Researcher: The target is the TnpV protein, with this sequence: MNKRKISGERRKRMDLQKEEISYRKMGNVYLPEFQEDSEELIMEETVGKYGMMRARFLYEEKGATYSSMNLQGTLLPHLKEVNQTAEEMREMLIQKRVEALGLSEEMKNENPIKWVSSMQQITMEVENAIERELITI

The starting binder is a nanobody: QVQLVESGGGLVQPGRSLRLSCAASGYTLRFLSTAWYRQAPGKQRELVASITPNGITNYADSVKGRFTISRDNGKNTVYLQMNSLKPEDTAVYYCNVRALDYWGQGTQVTVSS

Co-folded model of the target and the binder:
């Protein structure tokens, strides 16, 4: 890739991809922050689905916390921890709700429409619980 | 079957301390928010303190600075340290896991001279 708009020349002249986001603000052509698609894709690959959801919530609803954590270098560790916790919570809650409703492979074979609708309801309830407990707090 | 067990309640004089424990069996607390509620006779149950899986805590205004919620994941137990107890803290204290709607049986705390 070339060093111009992407990285190369900018890397050589200034170590450039993180710096180019920062110093493009200083160069005053435009002020990219969390709103560019490429930054969101990099964030989600780094912190996972729930980490991205938490980042978006903090950015939109608790901007001072977001900025402070970002400057202190604690934002990414927090987002990764939220994502790991959310994925483990999801697995456990789905298992417990499936057990509580008695959903089985036998039921899946005997009444697949009801099984699918039950699993969809469980998944929705579990995602709502994750948002409430880990994302929007 | 009992899936949360509270302990540590008792009768104490004003100004003293107690530590309540809430132990879970059959599932782990490390991914679940846990809360302490209390209910005095003739009153509604009220939230006292909560802790999220990420360690974020919340407290009722009436207990801030006196009570501390904590979790020990190795013991699968959540604690409520209650300092500077007042007669107004007299209640049955309940442990709750919101995502599963699990409640303990409650433990009585009585603060009286």
């Amino acid at each position: 890739m070339n060093k111009r708009k992407i990285s190369g020349e900018r890397r050589k002249r200034m170590d450039l991809q993180k710096e180019e986001i920062s110093y493009r603000k200083m160069g005053n052509v435009y002020l990219p922050e969390f709103q560019e698609d490429s930054e969101e894709l990099i964030m989600e690959e780094t912190v996972g689905k729930y980490g991205m959801m938490r980042a978006r919530f903090l950015y939109e609803e608790k901007g001072a916390t977001y900025s402070s954590m970002n400057l202190q270098g604690t934002l990414l560790p927090h987002l990764k921890e939220v994502n790991q916790t959310a994925e483990e919570m999801r697995e456990m809650l789905i298992q417990k709700r499936v057990e509580a409703l008695g959903l089985s492979e036998e039921m899946k074979n005997e009444n697949p429409i009801k099984w699918v609708s039950s699993m969809q309801q469980i998944t929705m309830e579990v995602e709502n619980a994750i948002e409430r407990e880990l994302i929007t707090i | 079957q009992v899936q949360l067990v509270e302990s540590g309640g008792g009768l104490v004089q004003p100004g003293r301390s107690l530590r309540l424990s809430c132990a879970a069996s059959g599932y782990t607390l490390r991914f679940l928010s846990t809360a302490w509620y209390r209910q005095a006779p003739g009153k509604q149950r009220e939230l006292v303190a909560s802790i999220t899986p990420n360690g974020i805590t919340n407290y009722a205004d009436s207990v801030k600075g006196r009570f501390t919620i904590s979790r020990d994941n190795g013991k699968n137990t959540v604690y409520l340290q209650m300092n500077s107890l007042k007669p107004e803290d007299t209640a049955v204290y309940y442990c709750n896991v919101r995502a599963l709607d699990y409640w303990g049986q409650g433990t009585q705390v009585t603060v009286s001279s």

How does it sit on the target?

Modeller: It has no reliably predicted placement. All structures and outcomes here are computed, and no binding has been measured. Numbering runs sequentially along each chain, rather than by an antibody scheme.

Researcher: Do G to L at position 26 and S to G at position 33, in CDR1, plus R to D at position 98, in CDR3, undermine the binder?

Modeller: Yes, together they undermine predicted binding. Neither design settles into a dependable pose, so no contact explains it. The starting design remains the parent sequence, the one each candidate is built on.

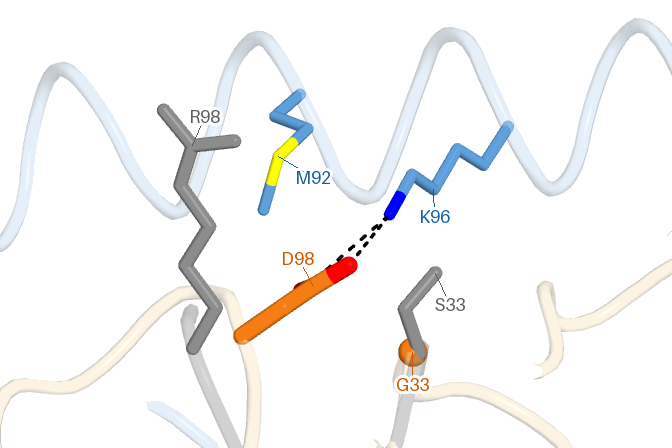
Binder substitutions R to D at position 98 and S to G at position 33, old binder overlaid on the new pose, with old side chains gray, new ones orange and target M92 and K96 blue. These views use one predicted model apiece and draw its polar contacts as dashes; the text follows the consensus of the predictions, so the two can differ.

Researcher: Is L to I at position 100, in CDR3, harmful or helpful to the complex?

Modeller: Harmful, in the prediction. The side chain branches closer to the backbone, but the pose stays uncertain and the cause unclear. L100 stays.

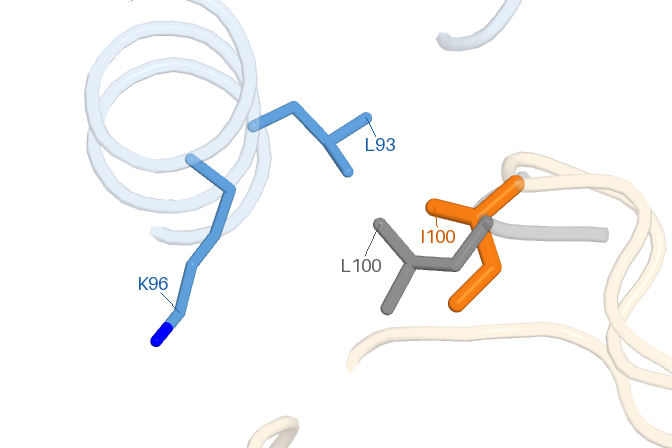
L to I at position 100, with target L93 and K96.

Researcher: Tell me plainly whether T to I at position 28, in CDR1, helps or harms binding.

Modeller: It harms predicted binding. A small polar residue becomes hydrophobic, with no trustworthy interface to show why that matters. T28 stays.

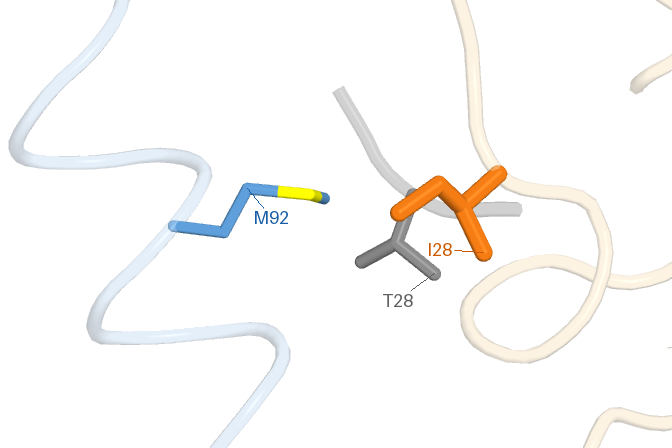
T to I at position 28, with target M92.

Researcher: In what direction, if any, would I to K at position 56, in CDR2, move binding?

Modeller: Downward, as modelled. Lysine adds a positive charge, but its surroundings remain undefined. I56 stays.

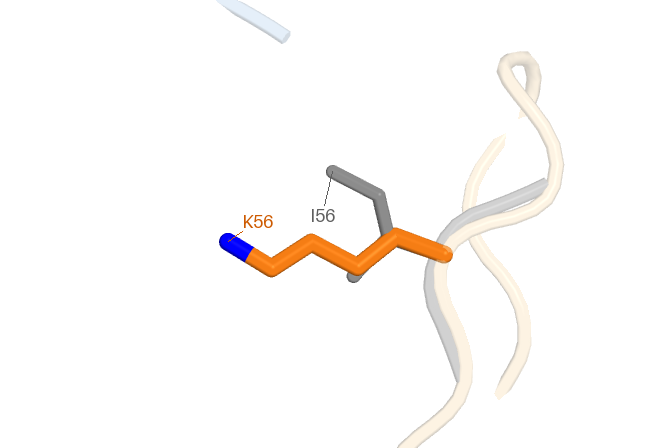
I to K at position 56, old binder overlaid on the new pose, with no target residue near enough to draw.

Researcher: Is L to R at position 32, in CDR1, likely to make the binder stickier?

Modeller: No, it is predicted to be less sticky. Losing a hydrophobic side chain may matter, though no reliable contacts confirm that. L32 stays.

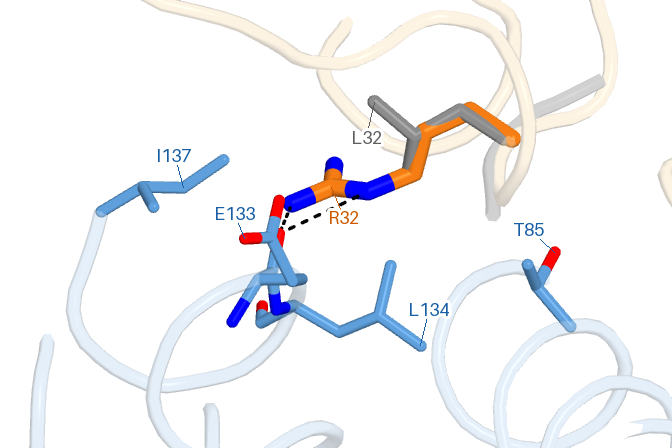
L to R at position 32, old binder overlaid on the new pose, with target T85, E133, L134 and I137.

Researcher: Does F to Y at position 31, in CDR1, undermine the parent sequence?

Modeller: No, it improves predicted binding. A well-defined pose appears, with binder Y31 resting against target T85, E88, M89 and M92. Tyrosine plausibly suits this mixed helical surface, offering a ring to the methionines and a hydroxyl compatible with polar neighbours. This candidate becomes the parent sequence.

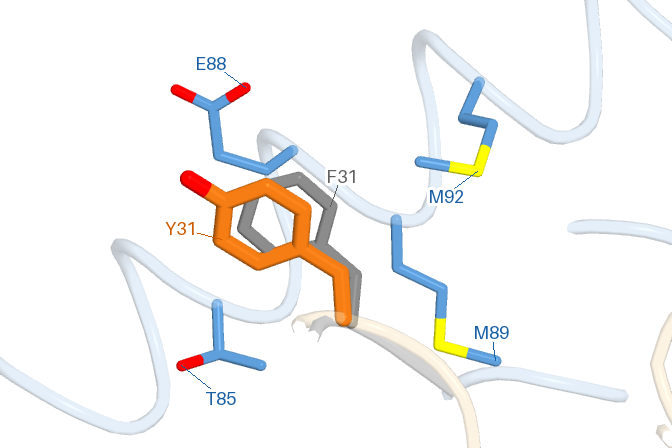
F to Y at position 31, with target T85, E88, M89 and M92.

Researcher: Is T to D at position 28 harmful or helpful?

Modeller: Very harmful, in the prediction. Binder T28 only grazes target M92, yet with aspartate the pose becomes unreliable. A charge may be awkward there in this arrangement, though so light a contact hardly explains the drop. T28 stays.

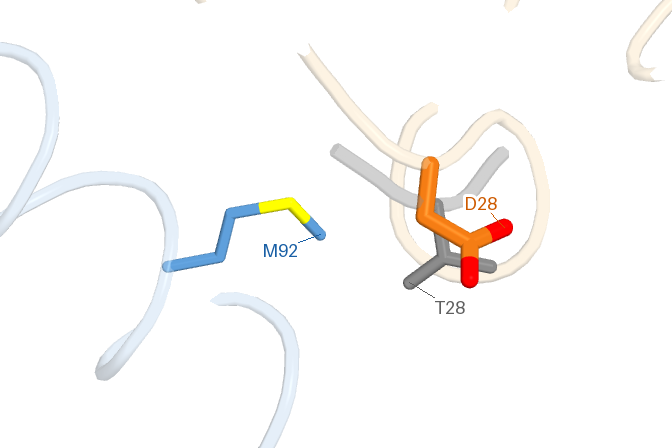
T to D at position 28, with target M92.

Researcher: Tell me plainly whether R to Y at position 98 helps or harms.

Modeller: It harms predicted binding greatly. Binder R98 lies against target R132 despite their like charges. Removing that repulsion sounds attractive, but with tyrosine the placement becomes uncertain, so this pose may depend on arginine's packing. R98 stays.

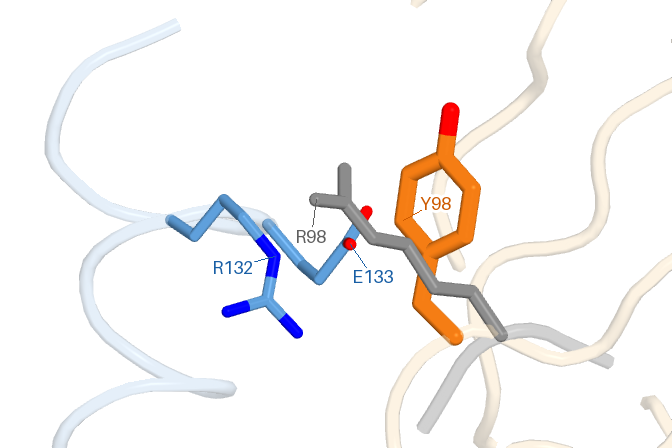
R to Y at position 98, with target R132 and E133.

Researcher: Which way, if any, would binding move with Y to W at position 27, T to D at position 28 and R to Y at position 98?

Modeller: Sharply downward, as modelled. In the parent sequence, binder Y27 in CDR1 brushes target M92 and K96. This candidate has no dependable pose, so the larger ring fails to rescue two individually damaging substitutions. None is kept.

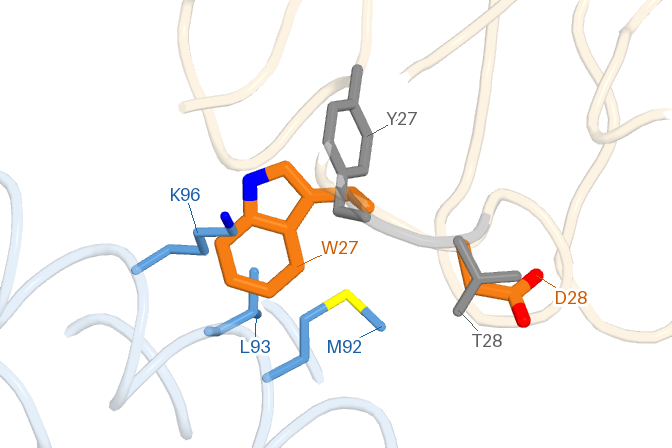
Y to W at position 27 and T to D at position 28, overlaid on the earlier design's pose, with target M92, L93 and K96.

Researcher: Are Y to W at position 27, T to D at position 28 and P to R at position 53, in CDR2, likely to make it stickier?

Modeller: Yes, it is predicted to be stickier, and the pose shifts. Binder W27 now lies against target L93, R97, E125 and V126, while D28 lightly touches target L93 and K96. Binder R53 keeps proline's contact with target L134 but loses T85.

Elsewhere, binder Q1, Y31 and A99 gain contacts with target L101, L93 and A129, respectively. Binder G26 loses its backbone hydrogen bond to target K96, and binder L32 and I56 leave target M92 and I137. Tryptophan's broad ring may favor the new arrangement, as might freeing CDR2 from proline, but no substitution can be credited alone. All three enter the parent sequence.

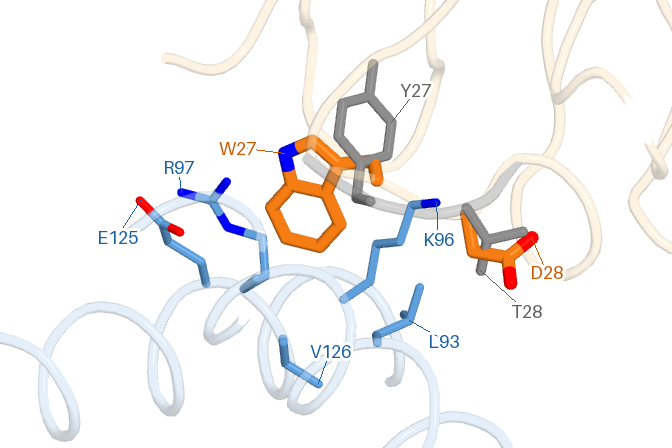
Y to W at position 27 and T to D at position 28, old binder overlaid on the new pose, with target L93, K96, R97, E125 and V126.

Researcher: Does L to N at position 32 undermine what the parent sequence does well?

Modeller: Yes, severely, in the prediction. Binder L32 sits against target L93, and with asparagine the pose is no longer defined. A polar amide is probably a poor replacement in that hydrophobic contact. L32 stays.

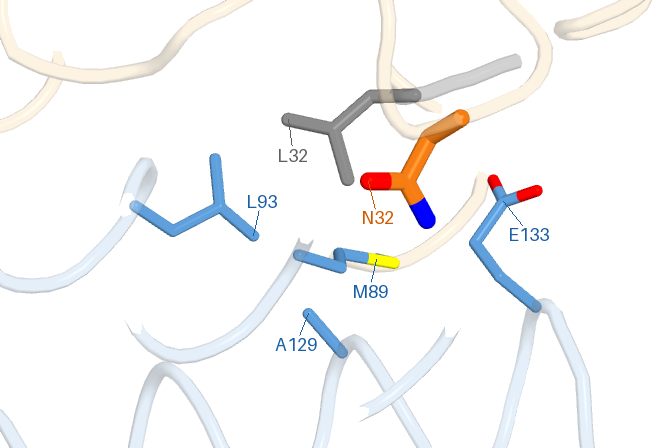
L to N at position 32, overlaid on the earlier design's pose, with target M89, L93, A129 and E133.

Researcher: Is L to F at position 100 harmful or helpful?

Modeller: Helpful, as modelled. Binder L100 only skims target E125, A129 and R132, whereas F100 presses against L93, E125 and A129. The larger, flat side chain seems to fill the space better. Binder V2 also gains target R97, although binder Q1 loses target L101 and binder W27 loses target L93 and E125. F100 is carried forward.

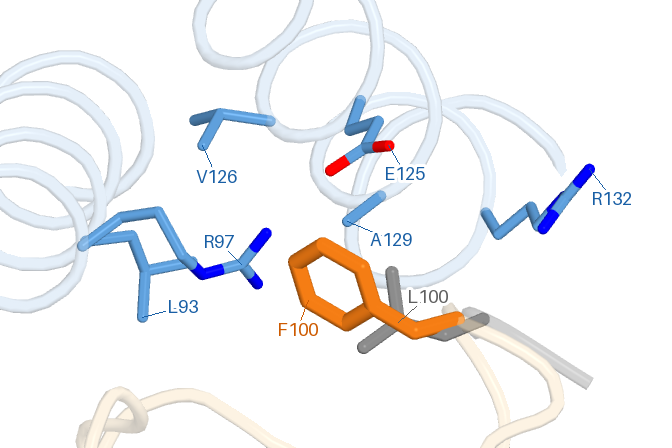
L to F at position 100, with target L93, R97, E125, V126, A129 and R132.

Researcher: Tell me plainly whether Y to F at position 31 helps or harms.

Modeller: Neither, really: predicted binding is about the same. Both rings meet target E88, M89 and M92. The hydroxyl that helps in the starting design appears dispensable in this interface. The parent sequence keeps Y31.

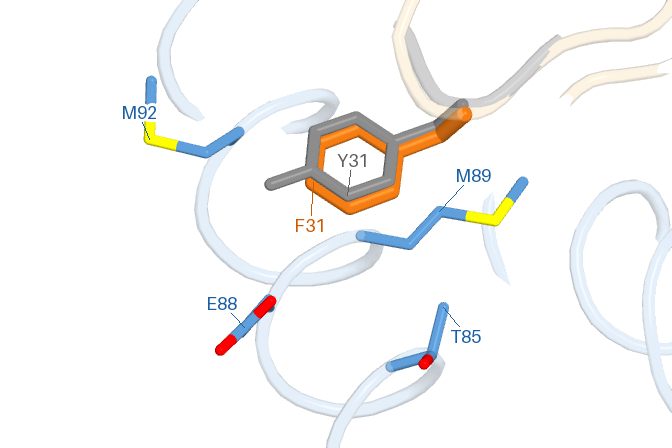
Y to F at position 31, with target T85, E88, M89 and M92.

Researcher: In what direction, if any, would S to V at position 33 move binding?

Modeller: Downward, in the prediction. Binder S33 hydrogen bonds to target E133 through both backbone and side chain, while valine merely rests against it. Binder A99 gains a backbone hydrogen bond to E133, but binder R98 loses its bond to the backbone of target R132. The carboxylate probably prefers a hydroxyl partner to methyl groups. S33 stays.

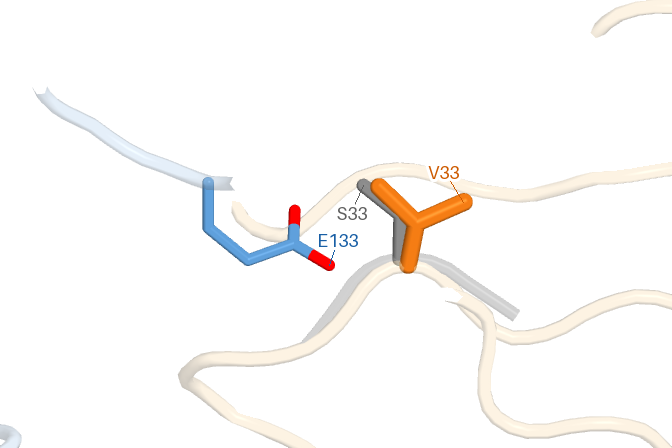
S to V at position 33, with target E133.

Researcher: Are Y to W at position 31, L to M at position 32 and S to G at position 33 likely to make it stickier?

Modeller: No, it is predicted to be far less sticky. These neighbours supply the ring against the target's methionines, the contact with target L93 and hydrogen bonds to target E133. Changing them together leaves no reliable pose, and their effects cannot be separated. The parent sequence stands.

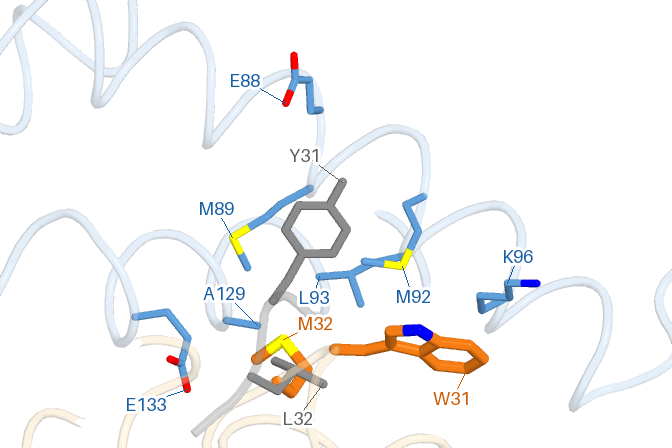
Y to W at position 31 and L to M at position 32, with target E88, M89, M92, L93, K96, A129 and E133.

Researcher: Does R to Y at position 98 undermine the present parent sequence?

Modeller: No, it builds on it, improving predicted binding. Binder R98 has a salt bridge to target E133 and a hydrogen bond to the backbone of target R132. Y98 gives up the bridge, lies against R132 and bonds to it through its own backbone, while binder F100 gains target V126. Since this substitution is very damaging in an earlier parent sequence, the shifted pose or F100 may be what accommodates the ring. Y98 is kept.

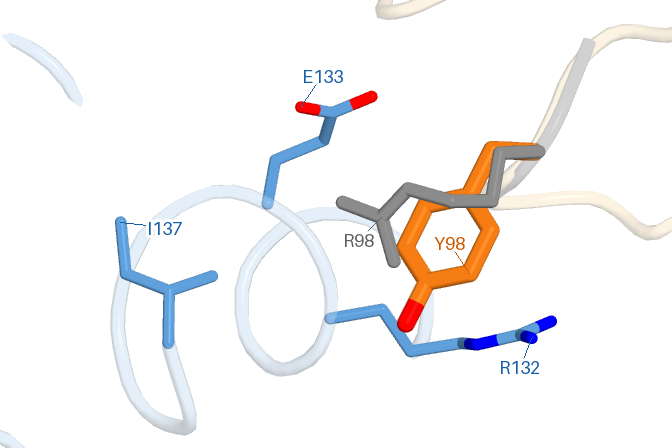
R to Y at position 98, with target R132, E133 and I137.

Researcher: Which design is best overall?

Modeller: That candidate, carrying W27, D28, Y31, R53, Y98 and F100. It is predicted to be far better than the start, with a confidently modelled interface. Its sequence is: QVQLVESGGGLVQPGRSLRLSCAASGWDLRYLSTAWYRQAPGKQRELVASITRNGITNYADSVKGRFTISRDNGKNTVYLQMNSLKPEDTAVYYCNVYAFDYWGQGTQVTVSS

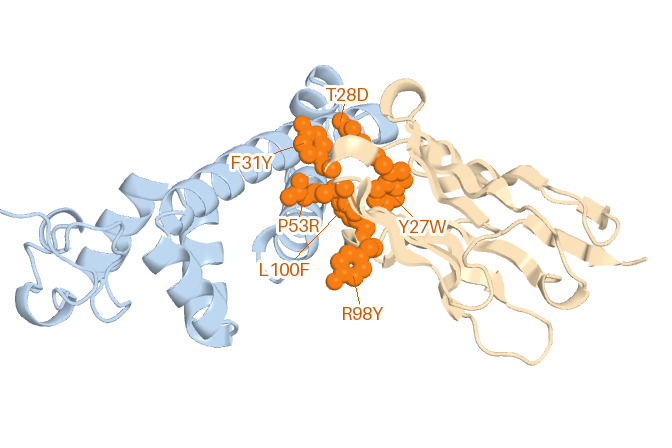
The whole final complex, target pale blue and binder pale orange, with side chains that differ from the start as orange spheres.

Researcher: What does this target want from a binder?

Modeller: The predictions favor CDR1 and CDR3 covering a helical surface with hydrophobic packing and well-placed hydrogen bonds. In CDR1, that means tyrosine or phenylalanine at 31 against target M89 and M92, leucine at 32 against target L93, and serine at 33 bonding to target E133. In CDR3, they favor tyrosine at 98 beside target R132 and phenylalanine at 100 against target L93, E125, V126 and A129, with the small A99 meeting target A129 and E133.

Binder Q1 and V2 add contacts around target R97, A100 and L101, while binder D28 and R53 meet target K96 and L134. W27, D28 and R53 are supported only as a group, and W27 is not among the main final contacts.

The predictions argue against polar or charged residues at 32, valine at 33, and replacing 31 to 33 with tryptophan, methionine and glycine. They also caution against judging a substitution out of context, since D28 and Y98 each hurt an earlier design yet belong to the best one.